The target is inosose dehydratase from Bacteroidota: MQNRRDFIKRASLLLASGMVMPNFLYSRNNGISLQTGSSKYIGLQLYSLRDMVKDAGIRKTLETVAQMGYNNLETAAYNDGKIYGLEPAEFKKMVDDLGMKATSAHLGHELSGDYEADMAWWSKAIDAHNTAGFKYMIMPWAPLKGERATLDNIKRYADYFSEIGLKTAASSIRFGYHNHDFEFKGKIDGTPLYDLLMEHTSTDHVCFELDVYWAQKGGYDPVEYMKKYPKRIQLLHIKDETAIGVQNVVDYKAVFEQAYAAGVIKDWYAEIERYDGTPEEDVKKSYDFLAAADFVK

The starting design is a 79-residue minibinder: MKKDTTGKSAEEVAKDIAALVEEYAEDGLSEDEILDKLEELYDDTELDDAVQVVKMNGNVLFPGKADLIPLAQRVLLKL

In silico complex, binder last:
Amino acid sequence: MQNRRDFIKRASLLLASGMVMPNFLYSRNNGISLQTGSSKYIGLQLYSLRDMVKDAGIRKTLETVAQMGYNNLETAAYNDGKIYGLEPAEFKKMVDDLGMKATSAHLGHELSGDYEADMAWWSKAIDAHNTAGFKYMIMPWAPLKGERATLDNIKRYADYFSEIGLKTAASSIRFGYHNHDFEFKGKIDGTPLYDLLMEHTSTDHVCFELDVYWAQKGGYDPVEYMKKYPKRIQLLHIKDETAIGVQNVVDYKAVFEQAYAAGVIKDWYAEIERYDGTPEEDVKKSYDFLAAADFVK
Amino acid sequence: MKKDTTGKSAEEVAKDIAALVEEYAEDGLSEDEILDKLEELYDDTELDDAVQVVKMNGNVLFPGKADLIPLAQRVLLKL
Repeated sequence: MQNRRDFIKRASLLLASGMVMPNFLYSRNNGISLQTGSSKYIGLQLYSLRDMVKDAGIRKTLETVAQMGYNNLETAAYNDGKIYGLEPAEFKKMVDDLGMKATSAHLGHELSGDYEADMAWWSKAIDAHNTAGFKYMIMPWAPLKGERATLDNIKRYADYFSEIGLKTAASSIRFGYHNHDFEFKGKIDGTPLYDLLMEHTSTDHVCFELDVYWAQKGGYDPVEYMKKYPKRIQLLHIKDETAIGVQNVVDYKAVFEQAYAAGVIKDWYAEIERYDGTPEEDVKKSYDFLAAADFVK
Repeated sequence: MKKDTTGKSAEEVAKDIAALVEEYAEDGLSEDEILDKLEELYDDTELDDAVQVVKMNGNVLFPGKADLIPLAQRVLLKL
């Protein structure tokens, strides 16, 4: 990765060009095969529109996402019993009224040394997500990078995840873990941290959300991992350098074909974190690519 | 120079970093100057962890500071 200061300077220059371009959205309708509101089941991780959530609020963001054609959501803003600042039932109603479903949530809580308090935190989060009808609760990071990448710490977190997953199962929610690149780059005696998490977590109570882009950045073929763990990888993040369909550094055809072959992957989410245009433009462009792709069902 | 983070969780470190962002912003430092200060005080792993904690639970970390939460998120999420 480039120096963080270089990244910040590039991002600051791009802020001046972050204005919405309505004409761009209208000019993209020249594709005959594109269908807004297609029958396909296409998910979005709402972190992709985090600036719109901040600037215009969650209701406007959800309306925009629904108008693009997305019908499945993963959230990223649980706080103390609320989802994007809303009571869980209120959030669920807002999503339902727009014809979408929120099926997965990114959230997390680090082991603090007070295990009873840590589990109470999860119990409250589980109650909120159960009320809102979620299928999955996904921890997208754990402190396992660098010097913290020890077998003892992996086992600690694997046991922690397994107990969380036992608790979520009582509400018919699956608990899982979402990778970045460090779980693949980090190794203990030649074994990637990702594989160690797979080996030490309960197969009954912990699933995995494979971020295909980050696995590849970590030096591993995401399709080979989907074949290796065909029942444990139950969710996908579909992700690229910027909008999906532009750089195409990931072989999406192979990813989707393997997902359908495995049969357990019912939900997946596009995630866009870097943008060539505005976030809205790139999230829409990503929808249009996926909706038009013959390998996405 | 470096802060002593012995015994602190990544969430505790992220809260400490957010408090510094708030303090430096109140002192009139630019985002680049704040980032420079953070890089002097924390190693790369601590800063990377804080970024992920903010992505995961940003609103949890800054209760009662709604006016300053967006700045801390902007600085941390640019790291």

The site consists largely of target loops. W141, P140 and L107 offer a nonpolar patch, bordered by basic K145 and R148 and by acidic E110, while Y47 and E273 form another part of the surface. The binder engages mainly through helix 3, with its V53 and M56 against target W141.

All structures and binding effects here are computed, so they are plausible estimates rather than measurements. Each trial is compared with the working design, the best so far.

Problem: Should L47E with D49E be avoided?

Solution: Yes, predicted binding drops sharply. On helix 3, L47 grazes target R4, while D49 rests on target W141 and pairs with R148. The variant has no reliable pose, so the new charge at 47 and the longer acid at 49 both remain suspects.

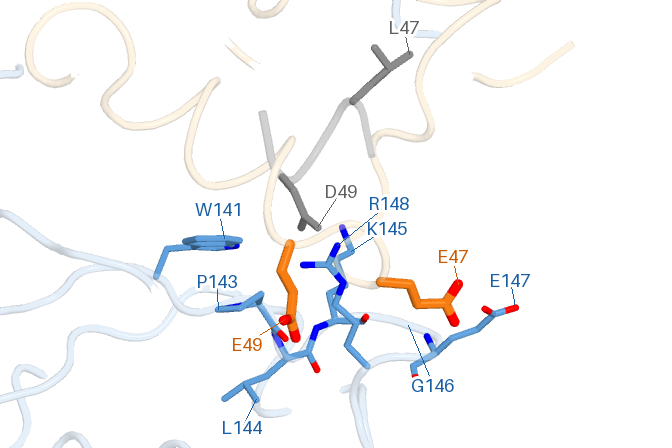
L47E and D49E overlaid on the earlier pose near target W141 and R148, with old side chains gray, new ones orange and target residues blue. In every panel, a dashed line is a polar contact in that particular model; the text goes by what most predictions agree on, which may be fewer bonds.

Problem: Will the target be bound less tightly after D44Q?

Solution: Yes, much less tightly in the prediction. D44 on helix 3 only brushes target R4, yet the variant cannot be placed confidently. Lost charge attraction may matter, but so slight a contact explains little.

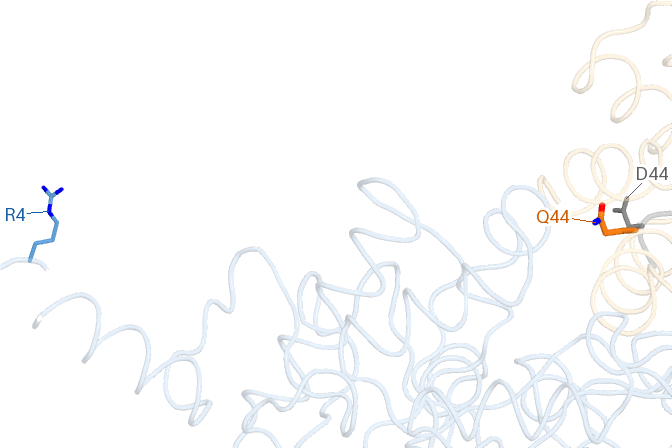
D44Q beside target R4.

Problem: Is the variant with K55R and L79R worth pursuing?

Solution: No, it is predicted to bind worse. K55 on helix 3 lies against target Y47 and forms a salt bridge with E273, and the binder's terminal L79 meets target R4. Arginine might fit poorly at 55 or repel R4 from 79, though the new pose is uncertain.

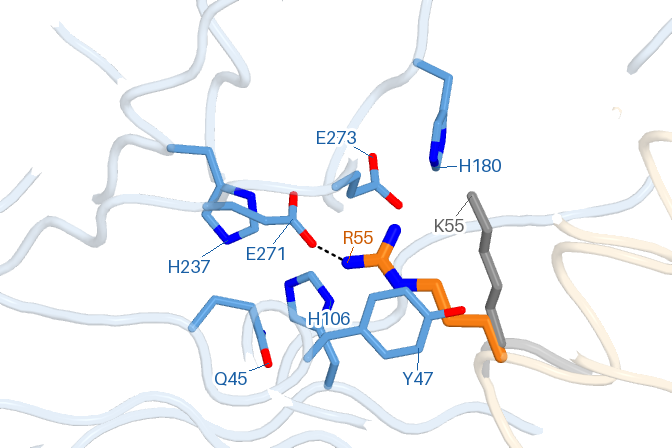
K55R near target Y47, E271 and E273.

Problem: Is it true that N57L with N59E leaves binding unaffected?

Solution: No, modelled binding falls steeply, with no dependable pose. On helix 3, N57 hydrogen-bonds to the backbone of target G108, and N59 touches target N79. A leucine side chain cannot make that bond and glutamate adds charge, so either may contribute.

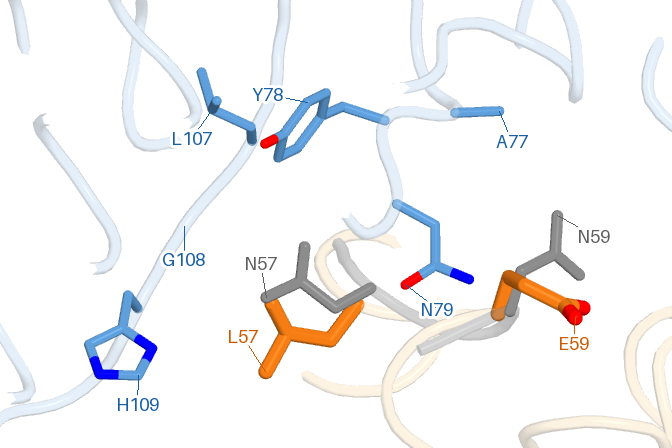
N57L and N59E near target G108 and N79.

Problem: How is binding affected by E11H with V60N?

Solution: Negatively, the prediction says. E11 on helix 1 bonds through its backbone to target E110, and V60 on helix 3 leans on target N79. Without a trustworthy new pose, the cause stays open.

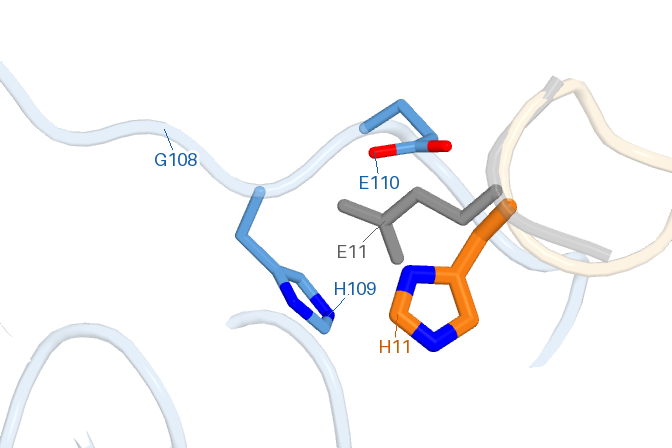
E11H near target H109 and E110.

Problem: Should D36E with Q52D be avoided?

Solution: Yes, expected binding drops greatly. D36 on helix 2 pairs with target R5, while Q52 on helix 3 fits against target W141 and hydrogen-bonds to H180. The shorter aspartate may miss H180, but the edits come together and the pose is unresolved.

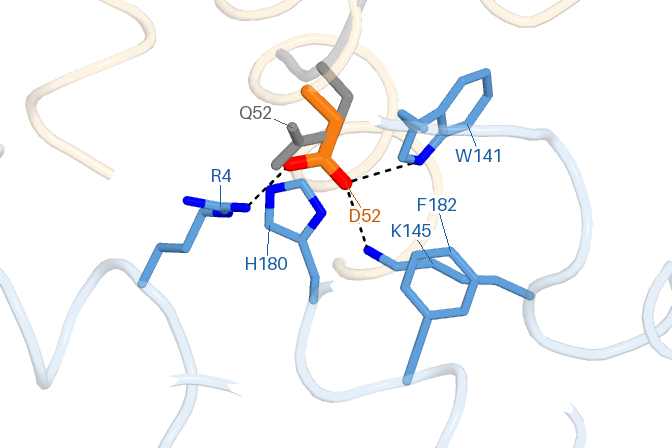
Q52D near target W141 and H180.

Problem: Will the target be bound less tightly after Q52F with K55M?

Solution: Yes, predicted binding is far weaker, and no clear pose emerges. These nonpolar side chains can supply neither the hydrogen bond to target H180 nor the salt bridge to target E273, suggesting that this stretch needs polar partners.

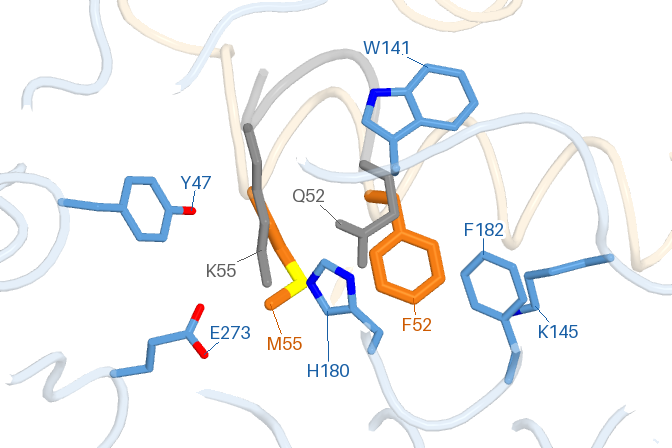
Q52F and K55M among target Y47, W141, H180 and E273.

Problem: Is the V51Y variant worth pursuing?

Solution: Yes, it is predicted to bind far better. V51 on helix 3 makes no lasting contact, whereas tyrosine hydrogen-bonds to target Y47 and E273, probably because its long ring carries a hydroxyl across the gap. The pose shifts: binder K8, K55 and Q73 gain contacts with target R148, E271 and Y47 respectively, while binder M56 leaves target L107. V51Y enters the working design.

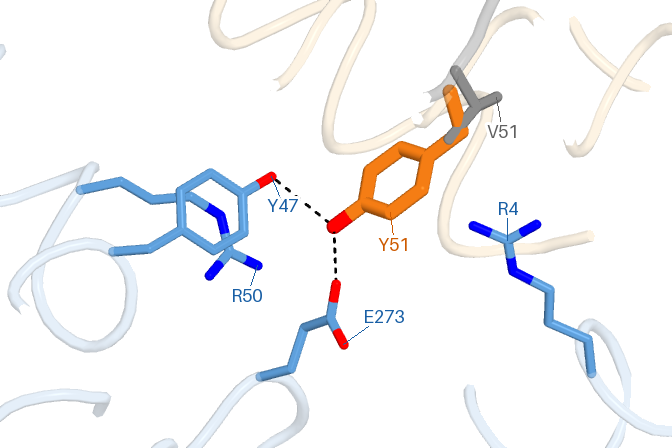
V51Y near target Y47 and E273.

Problem: Is it true that A10V with N59D leaves binding unaffected?

Solution: No, computed binding drops heavily. A10 on helix 1 sits against target W141, and binder N59 against target N79. Branched valine may crowd the first spot, or an acid may suit the second poorly. No reliable pose settles which.

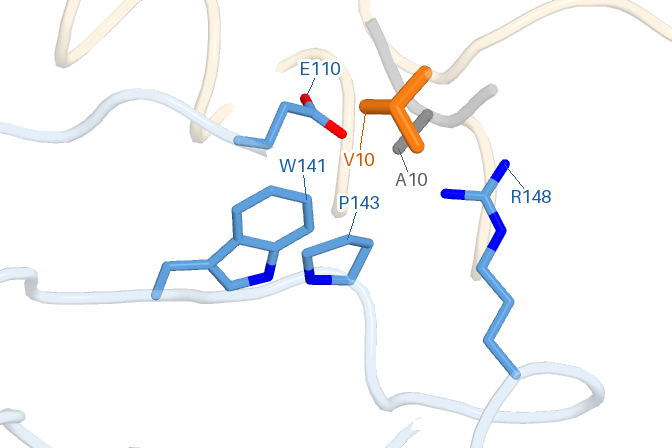
A10V near target E110 and W141.

Problem: How is binding affected by D32E with Y51T?

Solution: Very negatively, as modelled. Position 32 on helix 2 loses only a glancing contact with target R5. Binder T51 loses the bonds to target Y47 and E273, and binder Q73 and L77 also let go. Threonine's hydroxyl presumably lacks the reach, making Y51T the likelier cause.

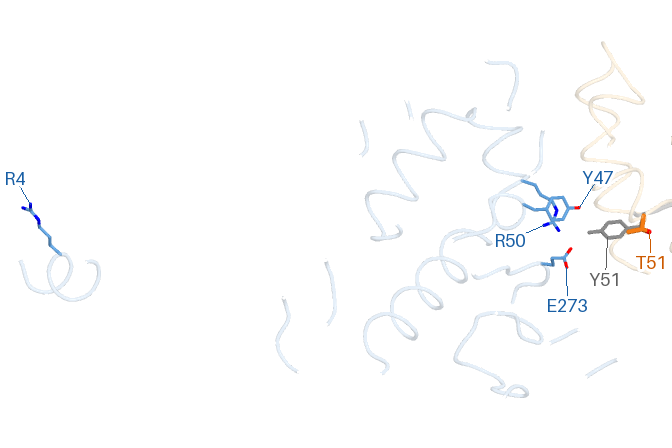
Y51T near target Y47 and E273.

Problem: Should D48N with A66G be avoided?

Solution: Yes, predicted binding falls a long way. D48 on helix 3 forms a salt bridge with target K145, which neutral asparagine hardly reaches. Position 66 skims target K54 either way, but glycine may loosen helix 4, so both edits could cost something.

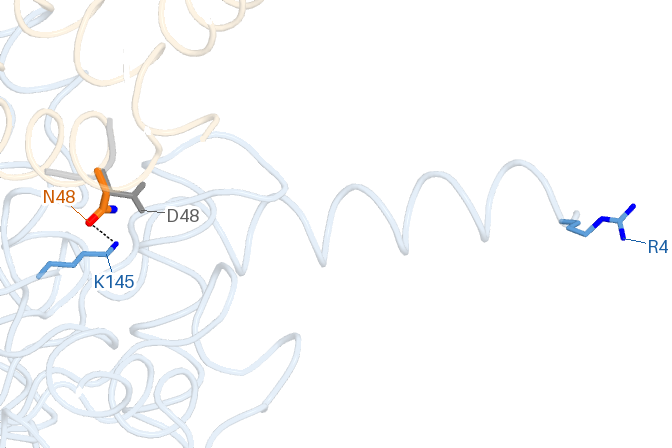
D48N near target R4 and K145.

Problem: Will the target be bound less tightly after E11T with V60E?

Solution: No, it is expected to be bound more tightly. Binder T11 keeps the backbone bond to target E110, adds another hydrogen bond and removes a negative charge beside that acid. Binder E60 bonds to target W121, where valine has no stable contact in this pose. Either may help, and both join the working design.

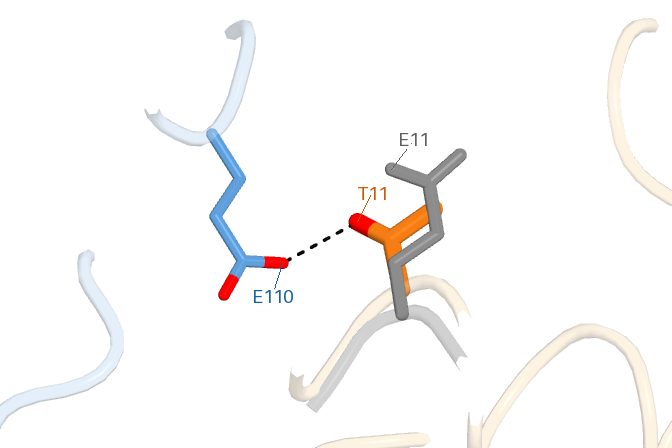
E11T beside target E110.

Problem: Is the A10W variant worth pursuing?

Solution: No, its modelled binding is much worse. Tryptophan spreads over target E110, W141 and P143, but binder K8, D49 and Q52 lose contacts with target R148, W141 and H180 respectively. Its bulk seems to disturb the close fit that alanine allows.

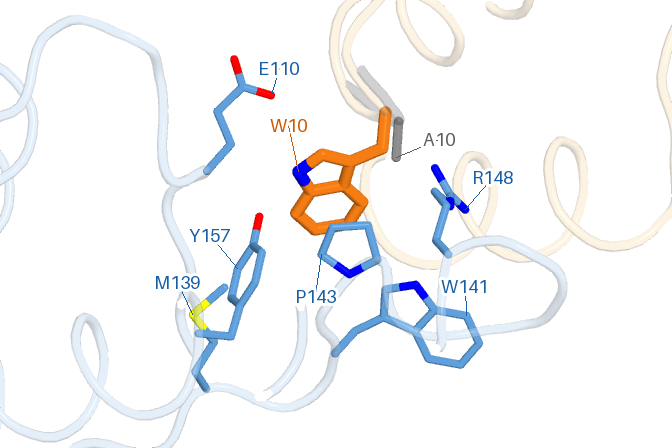
A10W among target E110, W141 and P143.

Problem: Is it true that P70S with Q73L leaves binding unaffected?

Solution: No, predicted binding drops. These helix 4 positions lose their respective contacts with target K54 and Y47. The pose also moves, breaking hydrogen bonds from binder Y51 to target E273 and from binder Q52 to target H180, which plausibly explains the loss.

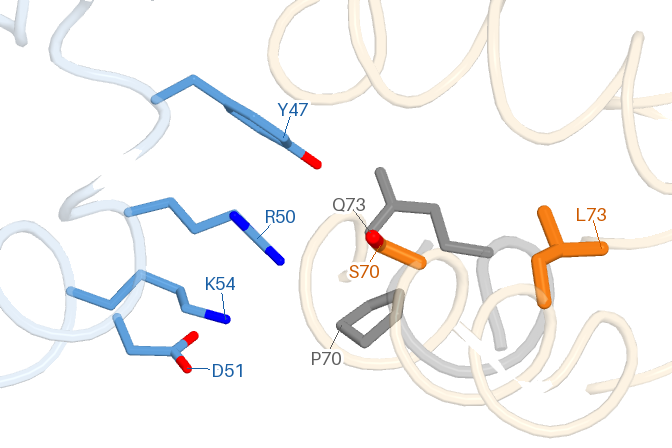
P70S and Q73L near target K54 and Y47.

Problem: How is binding affected by T45D with P70S?

Solution: Positively, by prediction. Position 45 on helix 3 still touches target K145, binder S70 keeps contact with target K54, and binder D49 gains a salt bridge to K145. Extra negative charge may suit this basic loop. Serine is tolerated here, casting suspicion on Q73L in the previous trial. Both edits join the working design.

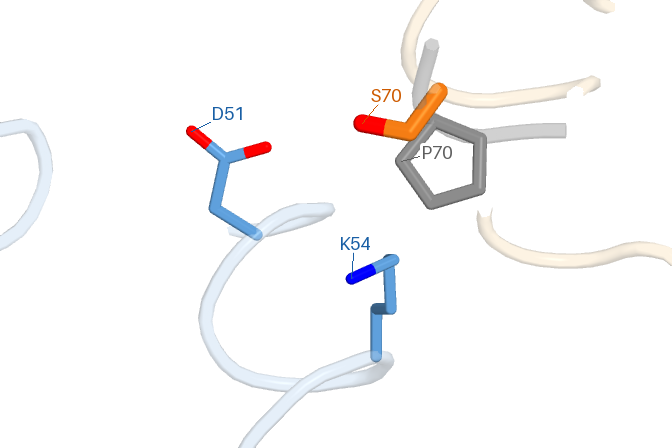
P70S near target D51 and K54.

Problem: Should D49Y be avoided?

Solution: Yes, computed binding declines. Tyrosine covers target W141, P143, K145 and R148 and bonds to the K145 backbone, but gives up aspartate's salt bridges to K145 and R148. Charge pairing appears to outweigh added surface here.

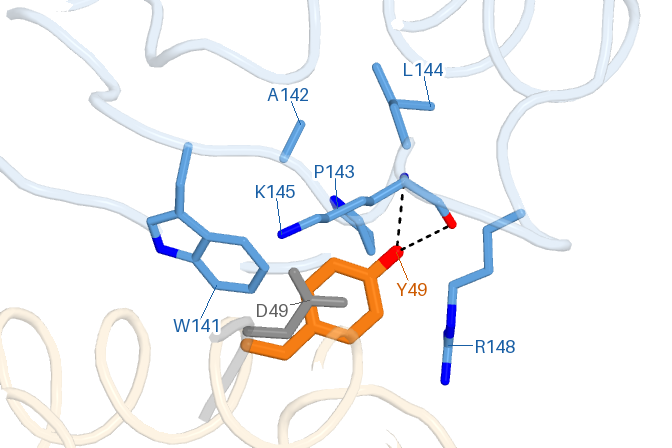
D49Y among target W141, K145 and R148.

Problem: Will the target be bound less tightly after D48Y with N59Y?

Solution: No, about equally tightly in the prediction. Binder Y48 trades a salt bridge for packing against target K145, H180 and F182, and position 59 moves from target N79 to A77. Binder D45 gains a salt bridge while D49 loses its own. Gains and losses may cancel, and the working design stays unchanged.

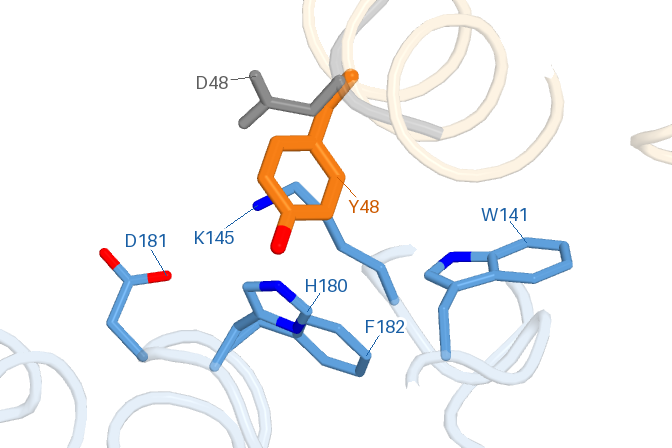
D48Y near target K145, H180 and F182.

The best design overall carries E11T, T45D, V51Y, V60E and P70S, and is predicted to bind far better than the start: MKKDTTGKSATEVAKDIAALVEEYAEDGLSEDEILDKLEELYDDDELDDAYQVVKMNGNELFPGKADLISLAQRVLLKL

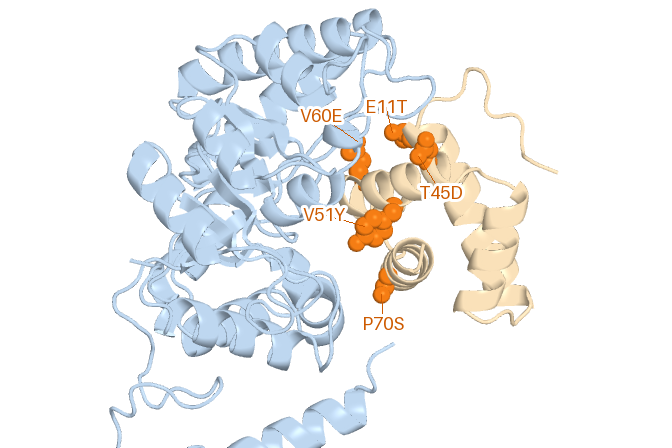
The final complex, with the target pale blue, the binder pale orange and side chains that differ from the start as orange spheres.

The predictions favor an interface carried by binder helix 3. The clearest preference is tyrosine at 51, reaching target Y47 and E273. Nonpolar binder V53 and M56 cover target W141, while polar Q52, K55 and N57 meet target H180, the E271/E273 pair and the G108 backbone. Acids suit the face toward target K145 and R148, especially at binder 49, and D44 is best kept, although 48 accepts tyrosine alongside N59Y.

At the edges, the predictions favor a small residue at binder 10, T11 together with E60, D45 together with S70, and probably glutamine at 73. They disfavor bulk at 10, a short side chain at 51 and, in most trials, exchanging hydrogen bonds or salt bridges for nonpolar contact.